# Reviewing a minibinder for 5-formyltetrahydrofolate cyclo-ligase

This site on bacterial 5-formyltetrahydrofolate cyclo-ligase poses a mixed chemical problem. Its helices present flexible, positively charged lysines and arginines, while its loops mingle nonpolar and aromatic side chains with polar groups. A binder has to cover that surface while compensating for the water it displaces. All structures and binding outcomes here are computed predictions, and none has been measured.

Target sequence: MDKKGLRRNIIKKMKSYDKEQKYLADEWLAKKLYQSEAYRKANTIGFVLSMPHEVNTYPIITHSLNNNKKIFVPETNYQQQDMTFKQLLSIEDIEKDSKGIYHSISPVGTTNKMDLVVVPGVAFDKLGYRIGYGGGYYDRFLSQHKCNTVSLLYDFQLAQFNIEPHDQPVEQLIIYHNKVVEE

Starting binder, 91 residues: MTFEEALKEAAEEEGVDVSDFPPEALAYLEKAFNGTLEESEYEELYEAAAESKKPKELLEVMVEVLDEQGDDENRYIIEVQLNRIEEKEEQ

Folding the sequences together gives this model.
């Protein structure tokens, strides 16, 4: 299956994920993130503003703001086809940009230097490579900026796919599994 | 592939009758398909799509058309709008 078909299939699985199971998965993933060494040591953290089918980052952002973390969210530069991260002071400081994508309107600076970035994706392999929504924004960002990286995912987002020369893996995967493997 | 071919294939894949879609929404979608949709026109596309009696189905077709074209950026942008309609229906 090519990457386009794999992306489409996994997004369909994410959109059809039982809402009560998704809630439990998202809570478990958040808790595992909070317990991780990378999160506990980080003072500056990048998060995406999750879509409804993705691992929900909004409670994690709120928790992190309440625990004295500085939170940054992506801001897309459509002309240059890259992104930077802009500080978010409150979850209420979120608005749509000119093309309808959410971004921070907090009146503070941007940075590309963060202690930790929680990197999104649609599919992941066991080595930490990803298939995103297209465009390669995170691969370009990670090739240009050194930071610790972690991704939060459901087990059905694990897949096998070809890796391109410019792809950048994340350092850590936190994976929710529905069942304990029995022997 | 032409816009008309992509629209027909997307409608067949989604099982949707496109005859009811607002002509203005299709015109903006065609601009996006041809790479000529201007930044100022995105809000007008969304407003035109909202005039549809089936705005979710229209956006689903738009996502598929842009996916067939390989326009990952506009596909994602439209998918964000689709997710907001789906969120409202769940409330």
């Amino acid at each position: 299956m090519d990457k386009k078909g794999l992306r489409r299939n996994i997004i369909k699985k994410m959109k059809s994920y039982d809402k009560e199971q998704k809630y439990l998965a998202d809570e478990w993933l958040a808790k595992k993130l909070y317990q991780s060494e990378a999160y506990r040591k980080a003072n500056t953290i990048g998060f995406v503003l999750s879509m409804p089918h993705e691992v929900n980052t909004y409670p994690i952002i709120t928790h992190s703001l309440n625990n004295n973390k500085k939170i940054f969210v992506p801001e897309t530069n459509y002309q240059q086809q890259d992104m930077t991260f802009k500080q978010l002071l409150s979850i209420e400081d979120i608005e749509k940009d000119s093309k309808g994508i959410y971004h921070s309107i907090s009146p503070v600076g941007t940075t590309n230097k963060m202690d930790l970035v929680v990197v999104p994706g649609v599919a992941f392999d066991k080595l930490g490579y990803r298939i995103g929504y297209g465009g390669g924004y995170y691969d370009r960002f990670l090739s240009q900026h050194k930071c610790n990286t972690v991704s939060l995912l459901y087990d059905f987002q694990l897949a096998q796919f070809n890796i391109e020369p410019h792809d950048q893996p994340v350092e850590q995967l936190i994976i929710y599994h529905n069942k304990v493997v029995e022997e | 592939m032409t816009f008309e071919e992509a629209l027909k294939e997307a409608a067949e894949e989604e099982g949707v009758d496109v005859s009811d879609f607002p002509p203005e929404a299709l015109a903006y979608l065609e601009k996006a398909f041809n790479g000529t949709l201007e930044e100022s026109e995105y809000e007008e596309l969304y407003e035109a799509a909202a005039e549809s009696k089936k705005p979710k189905e229209l956006l689903e077709v738009m996502v598929e058309v842009l996916d067939e074209q390989g326009d990952d950026e506009n596909r994602y942008i439209i998918e964000v709008q689709l997710n907001r309609i789906e969120e409202k229906e769940e409330q």

The binder meets the site mainly through helix 5, with support from helices 3 and 4. Each step makes one or more swaps in the parent, meaning the best design so far, and is judged against it. Target residues are always identified as such, and all others belong to the binder.

## 1. E39→S and E73→F

Once E39→S and E73→F are introduced, the predicted interaction weakens. In the parent, E39 on helix 3 hydrogen-bonds to target S98, while E73 on helix 5 lies against target Y78, forms a salt bridge with target K99 and hydrogen-bonds to target Y137. The variant cannot be placed reliably. Phenylalanine cannot make those polar contacts, but either swap may be responsible.

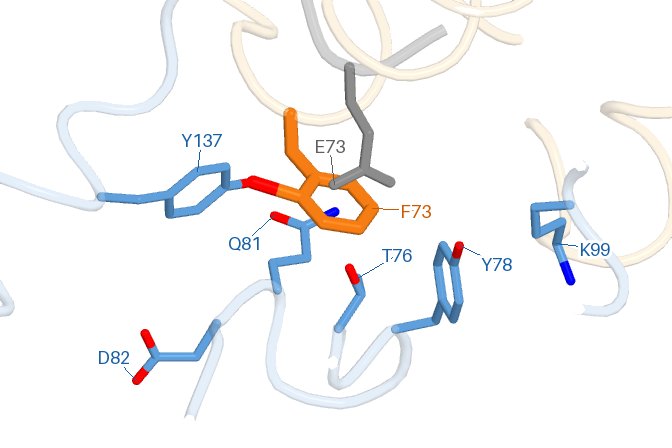
E73→F near target T76, Y78, Q81, D82, K99 and Y137, with the old side chain gray, the new one orange and target residues blue. Dashes in these pictures mark polar contacts in a single prediction; some don't hold up in repeat predictions, and the text doesn't count them.

## 2. L29→F and R75→S

Predicted binding after L29→F and R75→S is on par with the parent's. Position 29, on helix 2, makes no lasting target contact in either form. On helix 5, serine gives up R75's hydrogen bond to the backbone of target Y133, but also removes a positive charge beside target R7, which now pairs with D67. Gains and losses may cancel, and the parent stays.

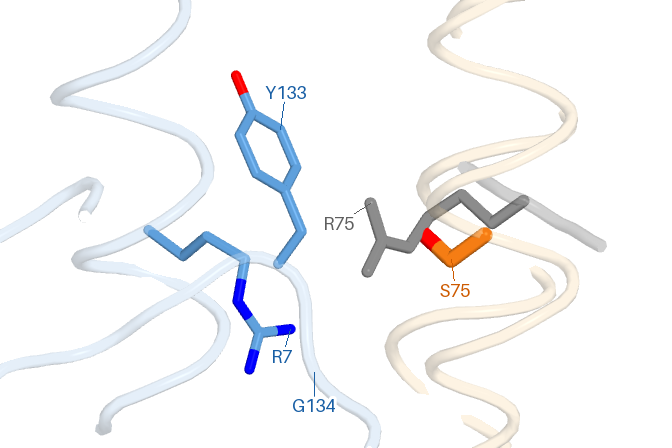
R75→S beside target R7, Y133 and G134.

## 3. Y46→A

It would seem that Y46→A leaves predicted affinity far lower. This helix 3 tyrosine rests against target K99 and hydrogen-bonds to its backbone. Alanine has neither the reach nor the hydroxyl, and no dependable binding position emerges, suggesting that Y46 helps anchor the binder on this target loop.

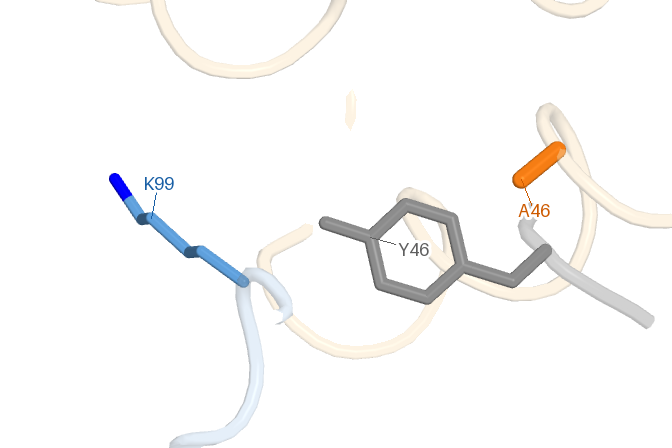
Y46→A beside target K99.

## 4. I77→Y

With I77→Y in place, the modelled interaction weakens sharply. I77, on helix 5, sits against target K99 and I101, whereas the variant's placement is uncertain. A long, rigid phenol is probably a poor fit for a space that suits a compact, branched hydrocarbon.

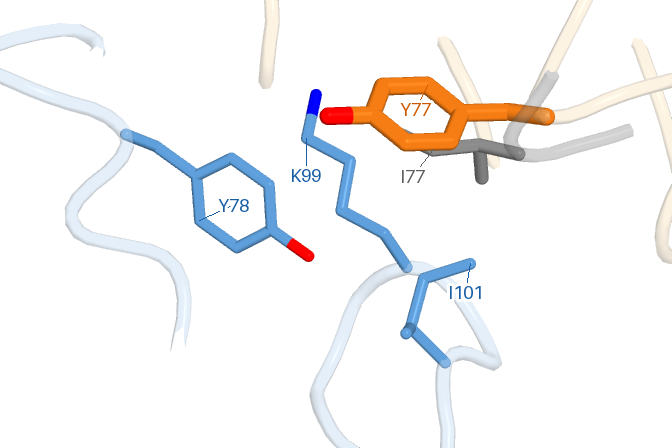
I77→Y among target Y78, K99 and I101.

## 5. R84→P and I85→E

Binding after R84→P and I85→E is predicted to be worse than the parent's. R84 leans on target Y102, and I85 has no consistent target partner. The variant yields no trustworthy complex. Proline lacks a backbone amide hydrogen and may disturb helix 5, although its effect cannot be separated from the glutamate's.

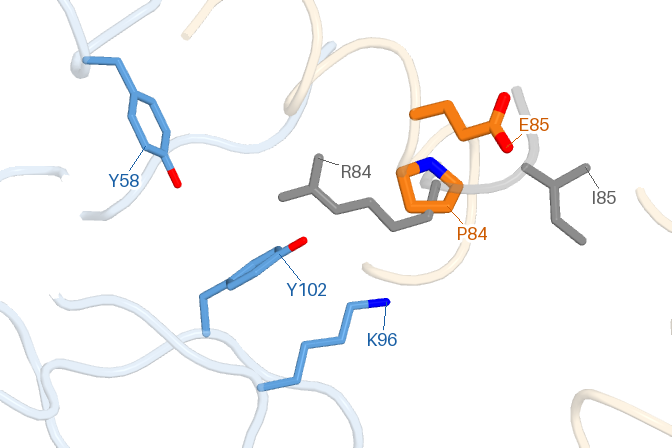
R84→P and I85→E with target Y58, K96 and Y102.

## 6. E39→Q and D67→W

Together, E39→Q and D67→W appear to lower computed affinity. In the parent, D67 on helix 4 contacts target K4 and forms a salt bridge with target R8, while E39 bonds to target S98. The new contacts are unresolved. Glutamine can still hydrogen-bond, so trading an acid for a bulky ring beside a basic helix is a plausible, though unisolated, cause.

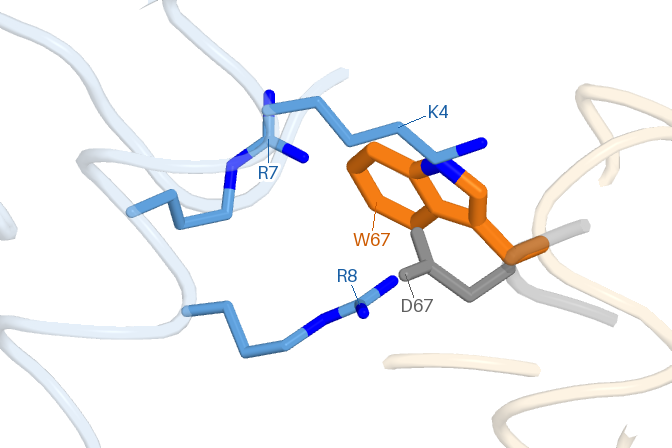
D67→W, laid onto the parent's pose, near target K4, R7 and R8.

## 7. R75→W and N83→Y

Once R75→W and N83→Y are made, the predicted interaction weakens. R75 normally bonds to the backbone of target Y133, and N83, further along helix 5, touches target P52. Large rings may crowd these target loops, but the variant has no reliable placement to confirm this or single out either swap.

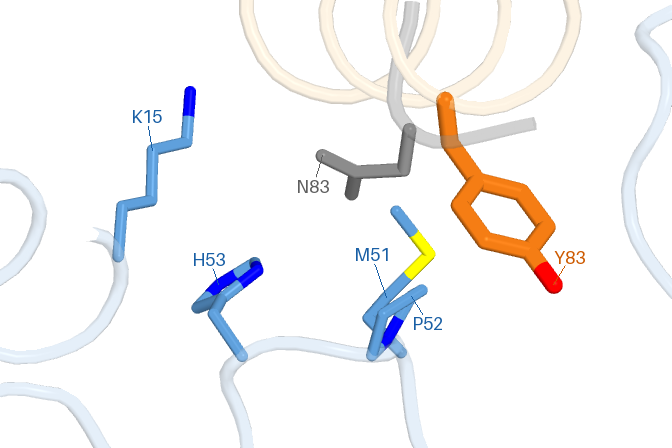
N83→Y near target K15, M51, P52 and H53.

## 8. N83→S and E87→A

Predicted binding after N83→S and E87→A is far better than the parent's. Where N83 touched target P52, serine sits against target M51 and hydrogen-bonds to target H53. One helical turn along, alanine settles onto target P52, which E87 only grazed. Nearby, R84 gains a bond to the backbone of target G100 but approaches the like charge of target K96, which loses its bond to Q81.

Smaller side chains may let helix 5 seat more closely, though the credit belongs to the pair. Both swaps are carried forward.

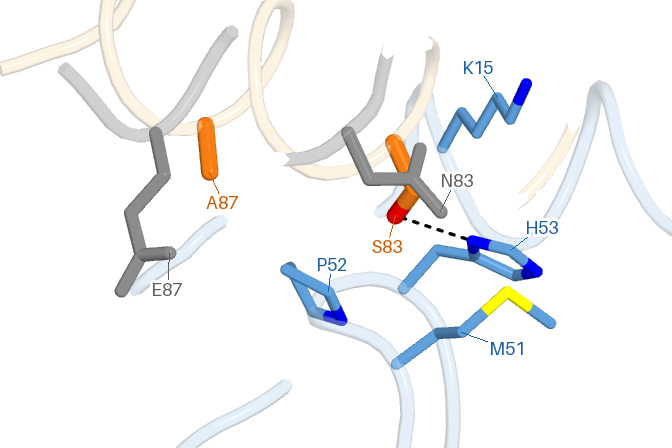
N83→S and E87→A with target K15, M51, P52 and H53.

## 9. Y76→L

Y76→L seems to leave computed affinity much lower. The helix 5 tyrosine lies against target M51 and Y133 in the parent, and with leucine no convincing arrangement is found. Hydrophobicity alone appears insufficient here, perhaps because the surface calls for a broad aromatic face.

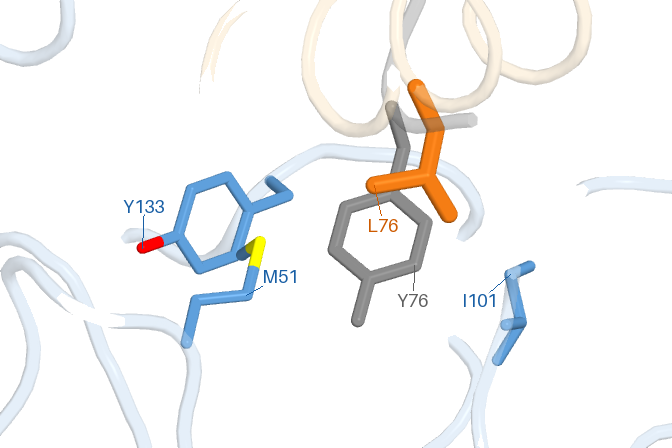
Y76→L among target M51, I101 and Y133.

## 10. Q81→N and R84→W

When Q81→N and R84→W are introduced, the modelled interaction weakens. The shorter amide at 81 bonds to the backbone of target K99 instead of target G100. Tryptophan covers target P52 and Y102 but loses arginine's bond to target G100. Salt bridges from E73 to target K99 and from E79 to target K15 also disappear, so the added packing may not repay the polar losses.

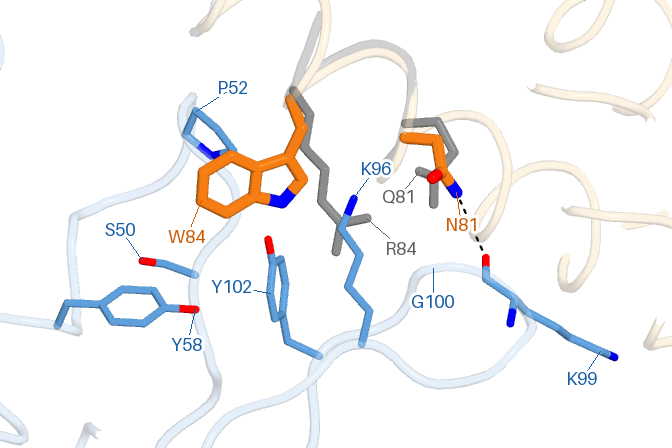
Q81→N and R84→W with target P52, K96, K99, G100 and Y102.

## 11. E90→A

Binding after E90→A is expected to be worse than the parent's. Near the end of helix 5, alanine keeps the backbone hydrogen bond to target K19 but loses the salt bridge to it. That points to a useful role for the charge, even at the edge of the interface.

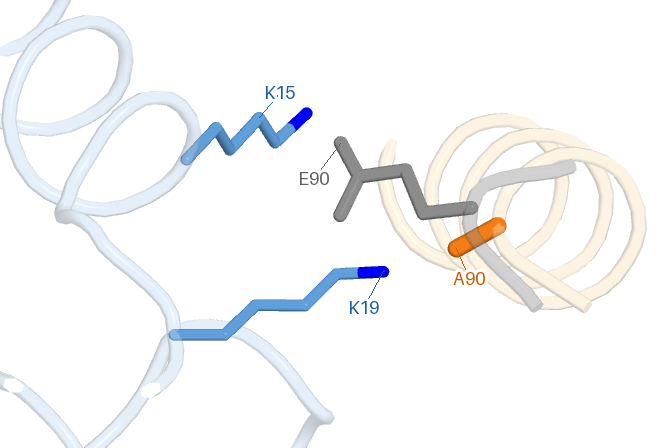
E90→A near target K15 and K19.

## 12. Y46→Q and L82→V

It would seem that Y46→Q with L82→V leaves predicted affinity far lower. Y46 holds target K99 through packing and a bond to its backbone, whereas L82 only brushes target K15. The variant's binding position is unclear. Losing the tyrosine would fit step 3, but valine, which favors helices less than leucine, could contribute.

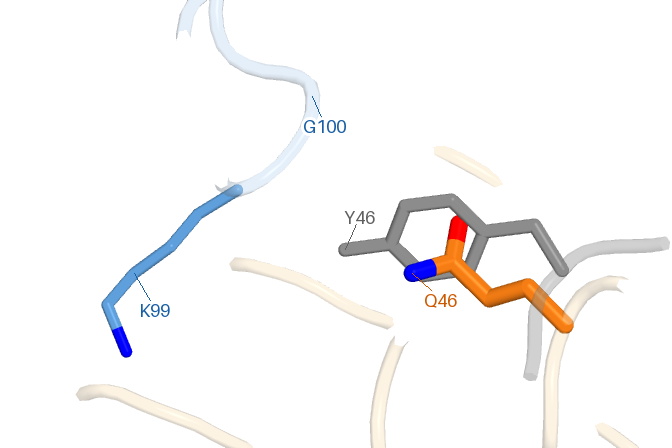
Y46→Q beside target K99 and G100.

## 13. A87→M

Once A87→M is introduced, the predicted interaction is essentially unaltered. Methionine keeps alanine's contact with target P52 and also reaches target K15 and H53. The extra contact brings no evident benefit, possibly because restraining a flexible side chain has its own cost. Alanine stays in the parent.

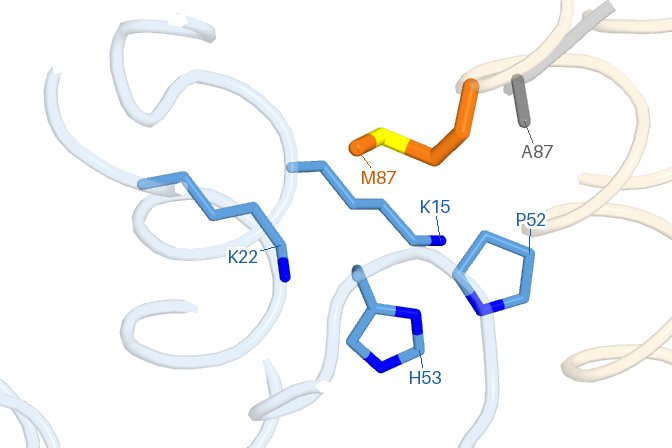
A87→M with target K15, K22, P52 and H53.

## 14. R75→A

Computed binding after R75→A is far worse than the parent's. Despite their like charges, R75 rests against target R7, and it also bonds to the backbone of target Y133. Alanine keeps none of this, while Y46 loses its bond to target K99 and I77 parts from target I101. Yet serine also lacked contacts and was tolerated in step 2. The different parent or the accompanying L29→F may matter, but the contacts do not settle it.

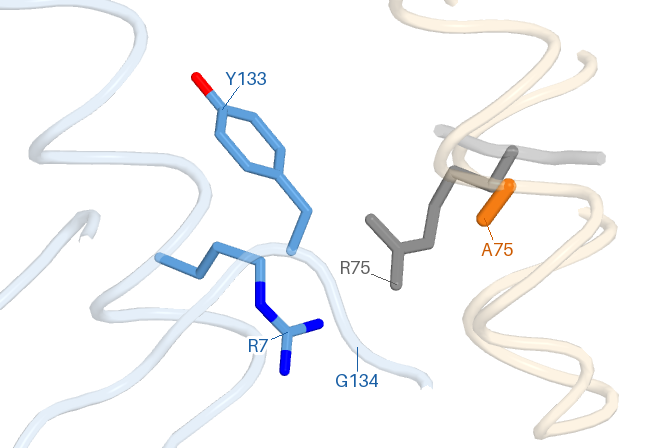
R75→A beside target R7, Y133 and G134.

## 15. S83→M

S83→M appears to leave modelled affinity much lower. Methionine touches target M51 and H53 but forfeits serine's hydrogen bond to the histidine. Further away, Y46 and E73 lose their polar links to target K99, and I77 leaves target I101. The longer side chain may shift the binder, implying that this position suits something small and polar.

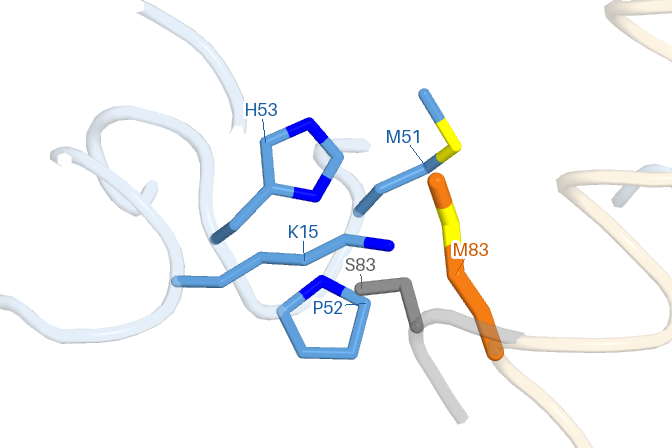
S83→M near target K15, M51, P52 and H53.

## 16. R84→E

With R84→E introduced, the predicted interaction strengthens. Arginine held a positive charge near target K96, and glutamate forms a salt bridge there instead. It gives up the bond to the backbone of target G100, but stays against target Y102 and hydrogen-bonds to it, while Q81 regains its bond to target K96. Turning repulsion into attraction is the likely explanation. The swap is carried forward.

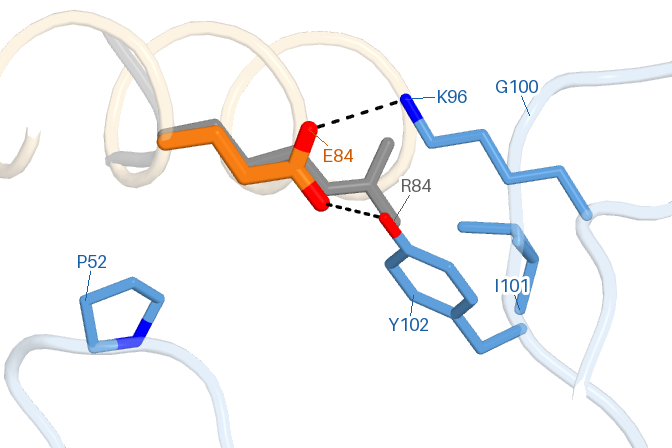
R84→E with target P52, K96, G100, I101 and Y102.

## 17. Y76→W and I85→A

Predicted binding after Y76→W and I85→A is better than the parent's. Tryptophan retains tyrosine's contacts with target I101 and Y133, though not with target M51, and position 85 still has no steady target partner. E79 now meets target Y133 and S83 bonds to the backbone of target H53, while E84 leaves target Y102. A benefit from the broader ring would fit step 9, but alanine may also stabilize helix 5. Both swaps are kept.

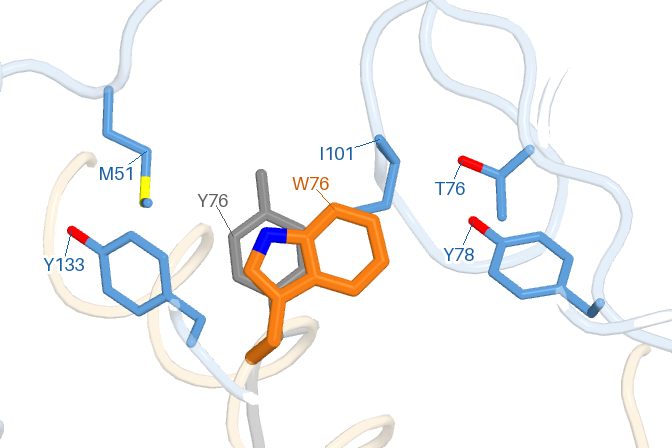
Y76→W among target M51, T76, Y78, I101 and Y133.

## The resulting design and what the target favors

The best design comes from step 17 and carries Y76→W, N83→S, R84→E, I85→A and E87→A. It is predicted to bind far better than the start, with a confidently modelled interface.

Final sequence: MTFEEALKEAAEEEGVDVSDFPPEALAYLEKAFNGTLEESEYEELYEAAAESKKPKELLEVMVEVLDEQGDDENRWIIEVQLSEAEAKEEQ

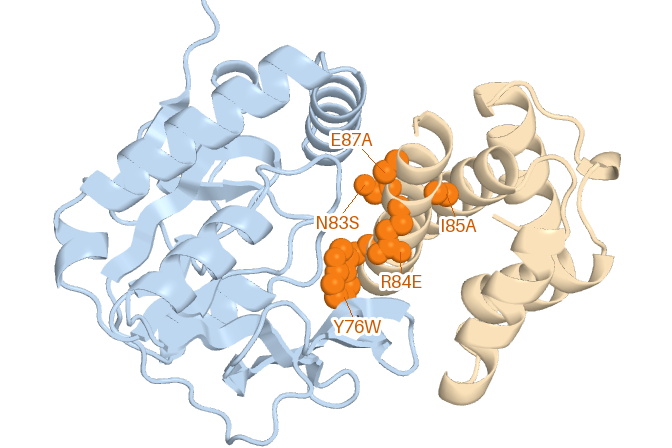
The final complex, with the target pale blue, the binder pale orange and side chains that differ from the start as orange spheres.

The predictions favor a nonpolar center on helix 5, with an aromatic ring at 76 against target I101 and Y133, and compact isoleucine at 77. V80 packs alongside them but is untested. On helix 3, they favor tyrosine at 46 to hold target K99. Position 83 does best with a small hydrogen-bonding side chain facing target H53, while 87 accepts alanine or methionine.

Around that center, the predictions favor acids opposite the target's basic residues, most clearly E84 at target K96 and E90 at target K19. D67 and E73 fit the pattern, although they are changed only in paired swaps. R75 is an exception worth keeping, despite its closeness to target R7.

The modelled results argue against losing the ring at 46 or 76, adding bulk at 77 or 83, placing alanine at 75 or 90, and setting a positive charge opposite target K96.